# A helical minibinder against the thioesterase YciA

An arginine projecting from a strand, with nonpolar side chains around it, is the most distinctive residue of this site on the bacterial acyl-CoA thioesterase YciA. The site also takes in neighbouring strands, a helix and several loops. Every structure and every effect on binding described here comes from a computer model's assessment of the interface, and none has been measured.

Target sequence: MAADTPTGDLMLRTLAMPADTNPSGDIFGGWLLSQMDVGGSLLAAEYSRGRVATVAVESMKFHLPVYVGDVLCCYASMNRVGRTSMTVDVQAWVLRAGDQERGRLLVTEGLFTYVALDADGRPRPAKD

Starting binder, 80 residues in three helices: SPEYDRLFGEFNAVAQQNRPSRIKAKIFLMKLFIVQLKAQLGMTSSPKARKFLREQIADAKASLKKLEAALAREEAAARQ

Structure prediction before any mutation:
Amino acid sequence: MAADTPTGDLMLRTLAMPADTNPSGDIFGGWLLSQMDVGGSLLAAEYSRGRVATVAVESMKFHLPVYVGDVLCCYASMNRVGRTSMTVDVQAWVLRAGDQERGRLLVTEGLFTYVALDADGRPRPAKD
Amino acid sequence: SPEYDRLFGEFNAVAQQNRPSRIKAKIFLMKLFIVQLKAQLGMTSSPKARKFLREQIADAKASLKKLEAALAREEAAARQ
Repeated sequence: MAADTPTGDLMLRTLAMPADTNPSGDIFGGWLLSQMDVGGSLLAAEYSRGRVATVAVESMKFHLPVYVGDVLCCYASMNRVGRTSMTVDVQAWVLRAGDQERGRLLVTEGLFTYVALDADGRPRPAKD
Repeated sequence: SPEYDRLFGEFNAVAQQNRPSRIKAKIFLMKLFIVQLKAQLGMTSSPKARKFLREQIADAKASLKKLEAALAREEAAARQ
């Protein structure tokens, strides 16, 4: 069952542009993943009060396509916290330029895992 | 665009700090979004599409104002 409304904190809004399409003219999944990663990493960085690195992306579910002109809204919430790691649930929703009456639509969701880093770039405890 | 590139650079600089300000980072992301919306509005002739873009710009500007107020409070608290 797809969610009826976004869960988590709105981390960013971005416009899907023609430059974000792959050679076939579809919005590039890599671009979408990169935007979701921005949103997730901000939440993880705030939680751990420092730099983080993305170490895994899991359980990606692509529900609907993203079209040029859509406003992509990335929501993030903490799913799990380990000793050095944080798994963030990231949801990508869109406002359709051609169909504003439908409101936001869930297009993709996934689990992004980050590791907290110290000044030397080595893993450190995520909290404290 | 040069403005987009500059704002993205400022976002990255904030995001790479040892104690990143989530509010400051979100401000730069919101500014980037506004730049995108304005650029698209300049290239769009459809009345429906233009209305959508203007509404998104207005909402983004309101959100930016709130974020800037929140940043001011965060910075004031940090000086104590």

The arginine is the target's Arg13. In the starting model, binder Met30 and Phe33 lie against it from helix 2, while Asp59 and Ser63 offer polar partners from helix 3. Each round mutates the incumbent, meaning the best design so far, and is judged against it.

## Helix 2 and its neighbours

Round 1 puts tyrosine in place of Phe33 and isoleucine in place of Gln36, and the pair is predicted to be severely damaging. In the incumbent, Phe33 rests on target Arg13, Thr14 and Val71, while Gln36 hydrogen-bonds to target Thr14 and the backbone of Leu15. Isoleucine cannot make those bonds, but the variant has no reliable placement on the target, and this round cannot divide the blame.

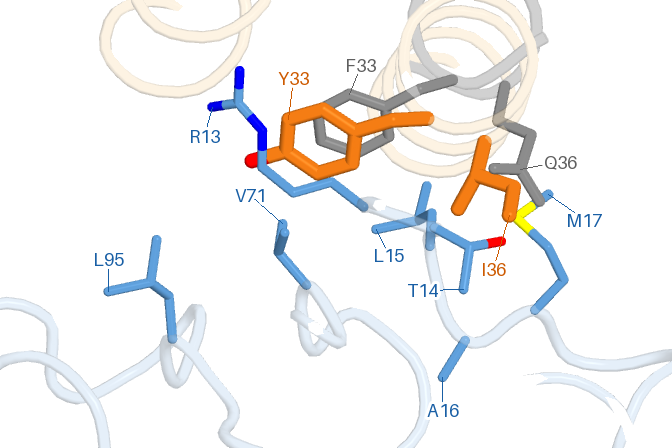
Tyrosine in place of Phe33 and isoleucine in place of Gln36, overlaid on the incumbent's pose near target Arg13, Thr14, Leu15 and Val71, with old side chains gray, new ones orange and target residues blue. Dashes in these pictures mark polar contacts in a single prediction; some don't hold up in repeat predictions, and the text doesn't count them.

Round 2, with leucine in place of Lys48 on helix 3, is expected to give a much weaker binder. Lys48 has no steady contact with the target, yet the model can no longer dock the variant with confidence. The contacts do not explain this result.

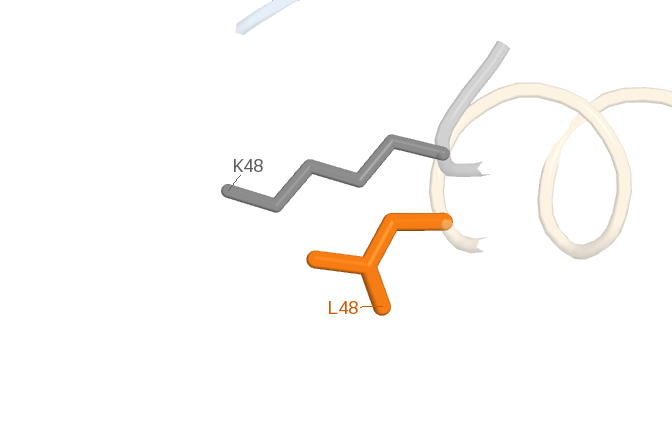
Leucine in place of Lys48, overlaid on the incumbent's pose, with no target residue near enough to draw.

Round 3 combines tyrosine in place of Pro20 with lysine in place of Arg22, and is predicted to be damaging. Pro20, in the loop before helix 2, touches target Ala45 and Arg49, whereas tyrosine finds no lasting partner. Lysine keeps Arg22's salt bridge to target Glu46 but drops the one to Asp9. A backbone hydrogen bond between binder Asn18 and target Gly50 also goes, suggesting a shifted loop, though either mutation could be responsible.

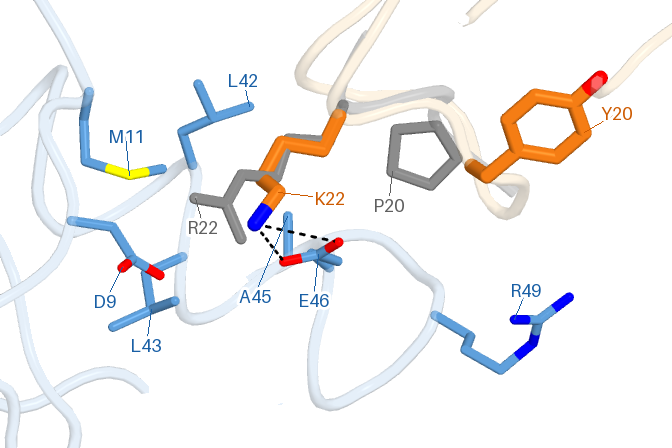
Tyrosine in place of Pro20 and lysine in place of Arg22, with target Asp9, Met11, Ala45, Glu46 and Arg49.

In round 4, leucine in place of Phe33 is predicted to be highly damaging. The ring's packing against target Arg13, Thr14 and Val71 gives way to an uncertain binding mode. Leucine is also nonpolar, so the size and flat face of the ring probably matter.

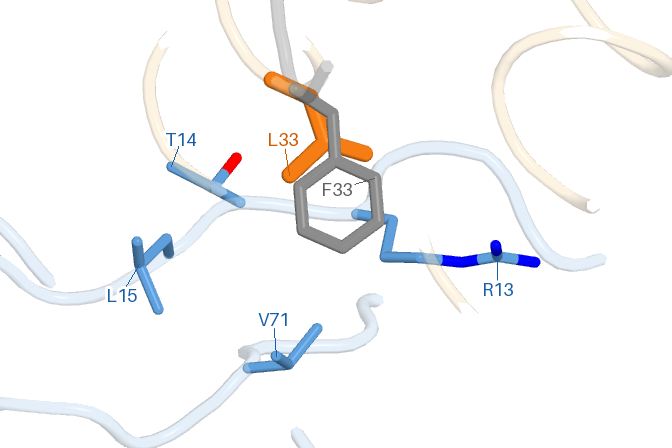
Leucine in place of Phe33, beside target Arg13, Thr14, Leu15 and Val71.

Round 5 sets glutamate in place of Lys26, and a far weaker binder is expected. This helix 2 lysine donates a hydrogen bond to the backbone of target Leu10 and lies along Met11, while the variant cannot be placed with confidence. Glutamate cannot donate that bond and may be repelled by target Asp9 and Glu46.

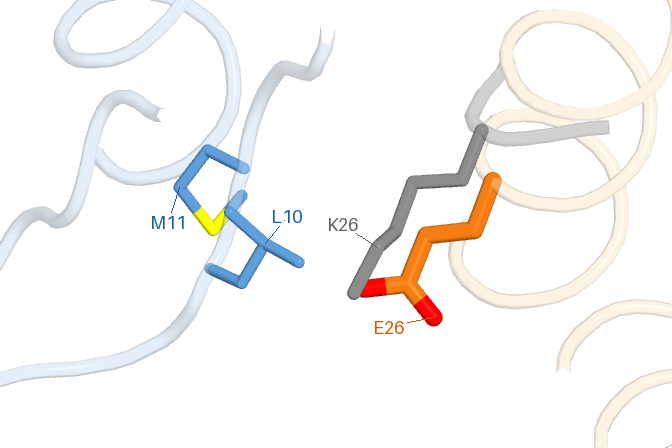
Glutamate in place of Lys26, near target Leu10 and Met11.

Round 6 tests tyrosine in place of Phe33 alone, which is predicted to be severely damaging. No dependable complex emerges, perhaps because the space by target Arg13, Thr14 and Val71 cannot accommodate an added hydroxyl. This mutation suffices to account for round 1, leaving the effect of isoleucine at binder position 36 unknown.

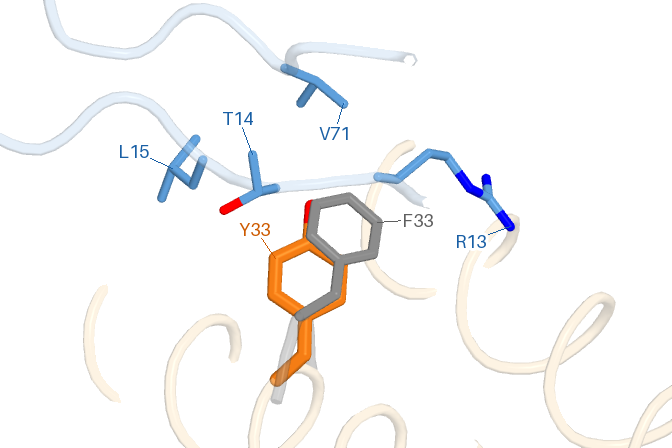
Tyrosine in place of Phe33, overlaid on the incumbent's pose by target Arg13, Thr14, Leu15 and Val71.

## Helix 3 beside the target's Arg13

With tyrosine in place of Asp59, the round 7 variant is expected to be a much weaker binder. Asp59 forms a salt bridge with target Arg13, and the variant's position on the target is unresolved. Lost charge pairing, added bulk or both may be the cause.

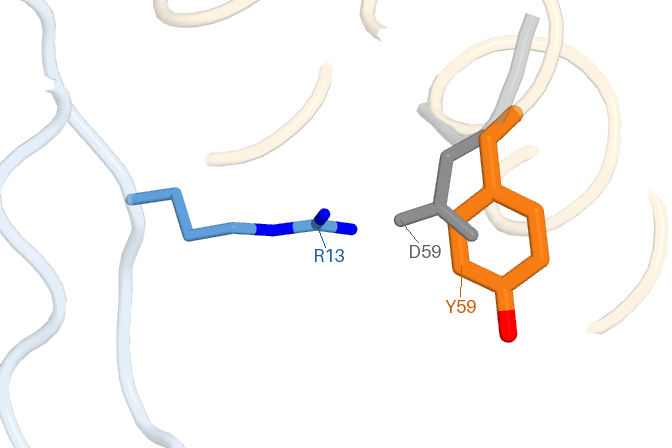
Tyrosine in place of Asp59, overlaid on the incumbent's pose next to target Arg13.

Round 8 introduces aspartate in place of Ala60 and is predicted to be highly damaging. Alanine only grazes target Arg13, and although an acid might seem a natural partner, the model finds no convincing complex. Aspartate favors helices less than alanine does and may disturb the binder's own packing. The starting design remains the incumbent.

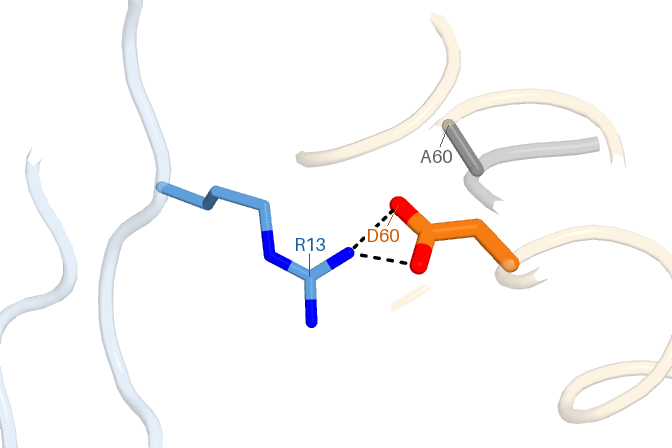
Aspartate in place of Ala60, with target Arg13.

## The flanks: the target's Pro18 loop and Leu42 helix

Round 9 puts tyrosine in place of Gln40, and the mutation is predicted to be strongly advantageous. From this spot late in helix 2, glutamine reaches only target Leu15. Tyrosine keeps that contact and spreads across Met17, Pro18, Val68 and Gly69, while binder Met43 also settles against Pro18. A broad ring seems well matched to this largely nonpolar patch, and the variant becomes the incumbent.

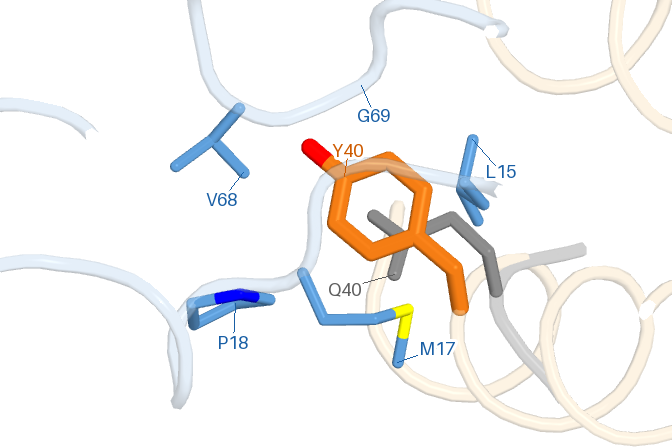
Tyrosine in place of Gln40, among target Leu15, Met17, Pro18, Val68 and Gly69.

Round 10 pairs tryptophan in place of Arg19 with histidine in place of Arg22, and is predicted to be tolerated, with little change either way. Arg19, in the binder's loop, merely brushes target Arg49, and tryptophan makes no persistent contact. Histidine stays against target Glu46 but gives up the salt bridge and the contact with Met11, while binder Phe11 and Leu29 leave target Val38. The salt bridge therefore looks dispensable in this setting. Neither mutation is kept.

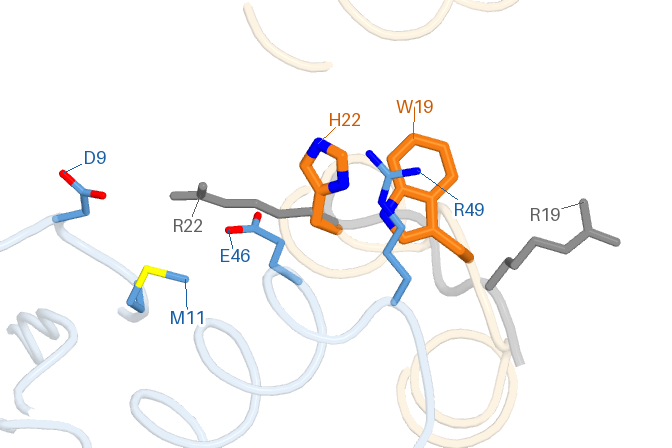
Tryptophan in place of Arg19 and histidine in place of Arg22, with target Asp9, Met11, Glu46 and Arg49.

In round 11, methionine in place of Ala15 is expected to make a stronger binder. Alanine on helix 1 has no steady target contact, but methionine reaches Leu42 on the target's helix. Its long, flexible side chain plausibly closes a nonpolar gap. The mutation is carried forward alongside Tyr40.

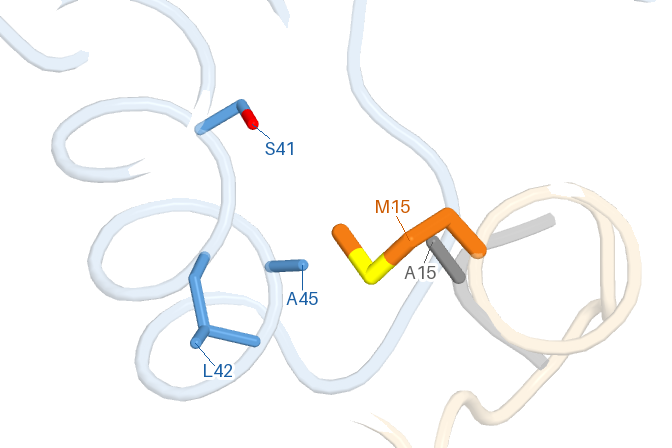
Methionine in place of Ala15, facing target Ser41, Leu42 and Ala45.

Round 12 brings valine in place of Arg22 and threonine in place of Ala49, together predicted to be advantageous. Valine trades the salt bridge to target Glu46 for packing against Leu42, Ala45 and Glu46. Threonine on helix 3, like the alanine before it, only skims target Ala97. Binder Met15 also gains target Ser41, and binder Gln16 makes a backbone hydrogen bond to target Arg51. The contacts point toward valine, but no variant isolates it. Both mutations join the incumbent.

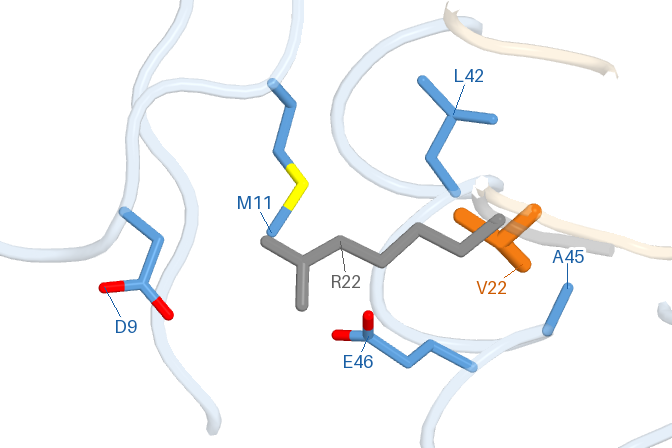
Valine in place of Arg22, with target Asp9, Met11, Leu42, Ala45 and Glu46.

## The target's strands and their border with the helix

Asparagine in place of Phe52, in round 13, is predicted to be severely damaging. From helix 3, the phenylalanine covers target Val71, Leu95, Ala97 and Gln100, and without it the binder has no trustworthy placement. A small polar amide is probably a poor cover for this mostly nonpolar surface.

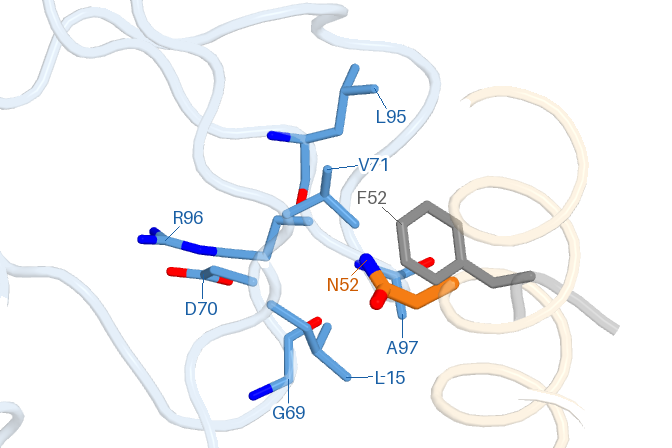
Asparagine in place of Phe52, overlaid on the incumbent's pose near target Val71, Leu95, Arg96 and Ala97.

Round 14 has tyrosine in place of Lys26 and is expected to yield a weaker binder. In this incumbent, lysine only lightly touches target Leu10, Met11, Leu42 and Glu46. Tyrosine packs against Met11 and Leu42, but binder Gln16 loses its bond to target Arg51. Taken with round 5, this suggests that a flexible positive side chain suits the acidic surroundings even without firm contacts.

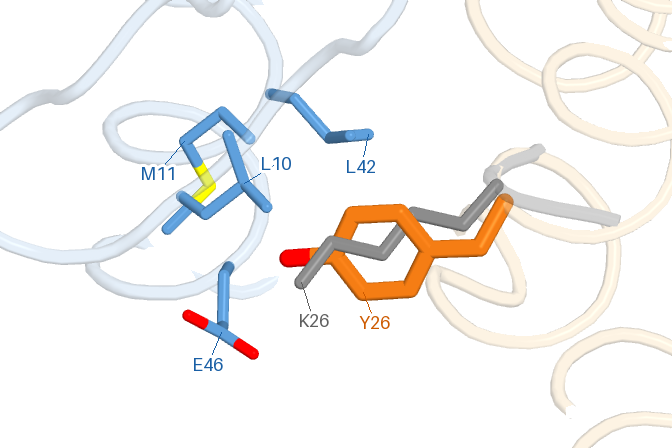
Tyrosine in place of Lys26, beside target Leu10, Met11, Leu42 and Glu46.

For round 15, phenylalanine in place of Leu37 is predicted to be highly damaging. Leucine on helix 2 meets target Leu15, and the ring adds Val71. However, binder Met30 parts from target Arg13, and binder Gln16 from target Arg51. The larger side chain may wedge the surfaces apart, so that a local gain costs contacts elsewhere.

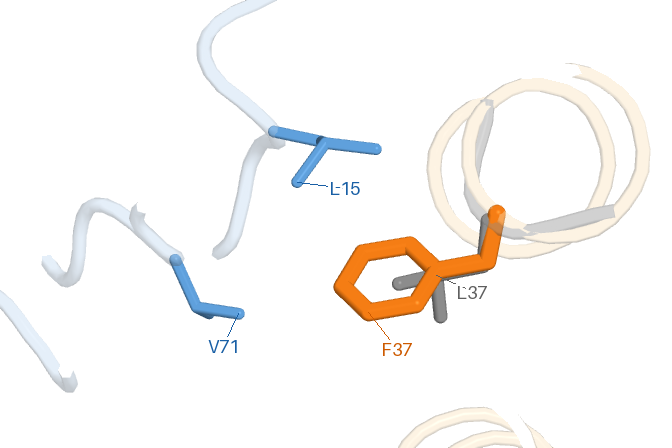
Phenylalanine in place of Leu37, with target Leu15 and Val71.

Round 16 uses tryptophan in place of Gln16 and glutamine in place of Phe33, and a weaker binder is expected. Tryptophan scarcely reaches target Arg51, and the hydrogen bond there is gone. Gln33 keeps target Arg13 but loses Thr14 and Val71. Binder Met15, Leu29 and Met30 also lose target Ser41, Val38 and Arg13, respectively. The result fits a preference for phenylalanine at position 33, although the two mutations cannot be separated.

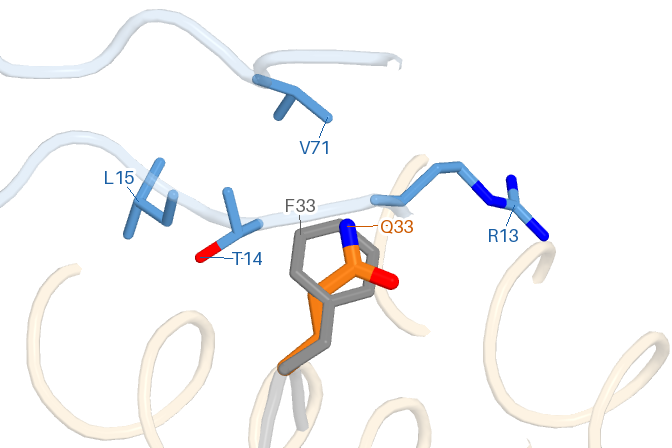
Glutamine in place of Phe33, by target Arg13, Thr14, Leu15 and Val71.

In round 17, tyrosine in place of Leu29 with glycine in place of Ala39, both on helix 2, is predicted to be damaging. Tyrosine retains target Leu12 and Val38 and adds Leu42, while glycine gives up a faint contact with target Met17. Binder Asn18 gains a hydrogen bond to the backbone of target Ala119, and binder Lys26 a salt bridge to target Glu46. Yet binder Phe11 and Met15 lose their hold on the target's helix. The ring may crowd out helix 1, or glycine may loosen helix 2.

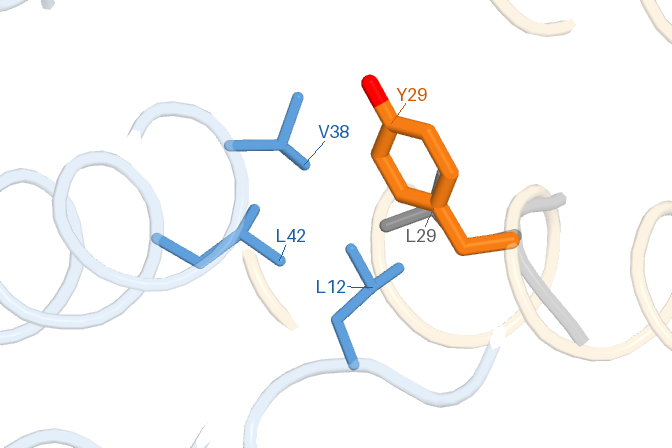
Tyrosine in place of Leu29, against target Leu12, Val38 and Leu42.

Round 18 puts aspartate in place of Ser63, which is predicted to be tolerated, about level with the incumbent. Serine's hydrogen bond to target Arg13 becomes a salt bridge, but binder Asp59 loses its own bridge there, and binder Gln16 its bond to target Arg51. Arg13 appears simply to exchange one acidic partner for another. The incumbent stays.

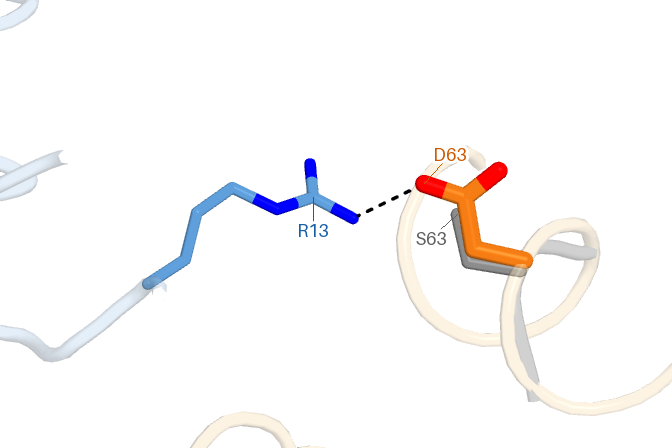
Aspartate in place of Ser63, next to target Arg13.

## The whole interface

The best design overall is the one from round 12, expected to be a much stronger binder than the start. It carries methionine in place of Ala15, valine in place of Arg22, tyrosine in place of Gln40 and threonine in place of Ala49.

Its sequence: SPEYDRLFGEFNAVMQQNRPSVIKAKIFLMKLFIVQLKAYLGMTSSPKTRKFLREQIADAKASLKKLEAALAREEAAARQ

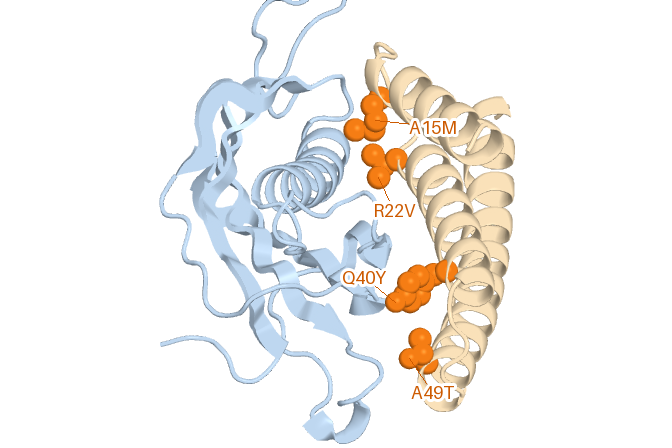
The final complex, with the target pale blue, the binder pale orange and the side chains that differ from the start as orange spheres.

The predictions favor a closely fitted nonpolar centre on the binder: Phe33 against target Arg13 and Val71, Leu37 on target Leu15, and Phe52 over target Val71 and Leu95. They also favor an acidic partner for Arg13, supplied by binder Asp59, with no benefit from a second at position 63. Binder Gln36 hydrogen-bonds to the same strand, though its contribution is never tested alone.

On the flanks, the models prefer an aromatic ring at binder position 40 for the patch around target Pro18, and a long nonpolar side chain at position 15 for target Leu42. Valine at position 22 is favored in company with Thr49, and lysine fares better at position 26 than glutamate or tyrosine.

The predictions argue against shrinking or adding polarity to the binder's central phenylalanines, enlarging Leu37, putting aspartate at position 60 and, for reasons the contacts leave open, putting leucine at position 48. Added bulk is favored where it reaches uncovered target surface and leaves the rest of the interface seated.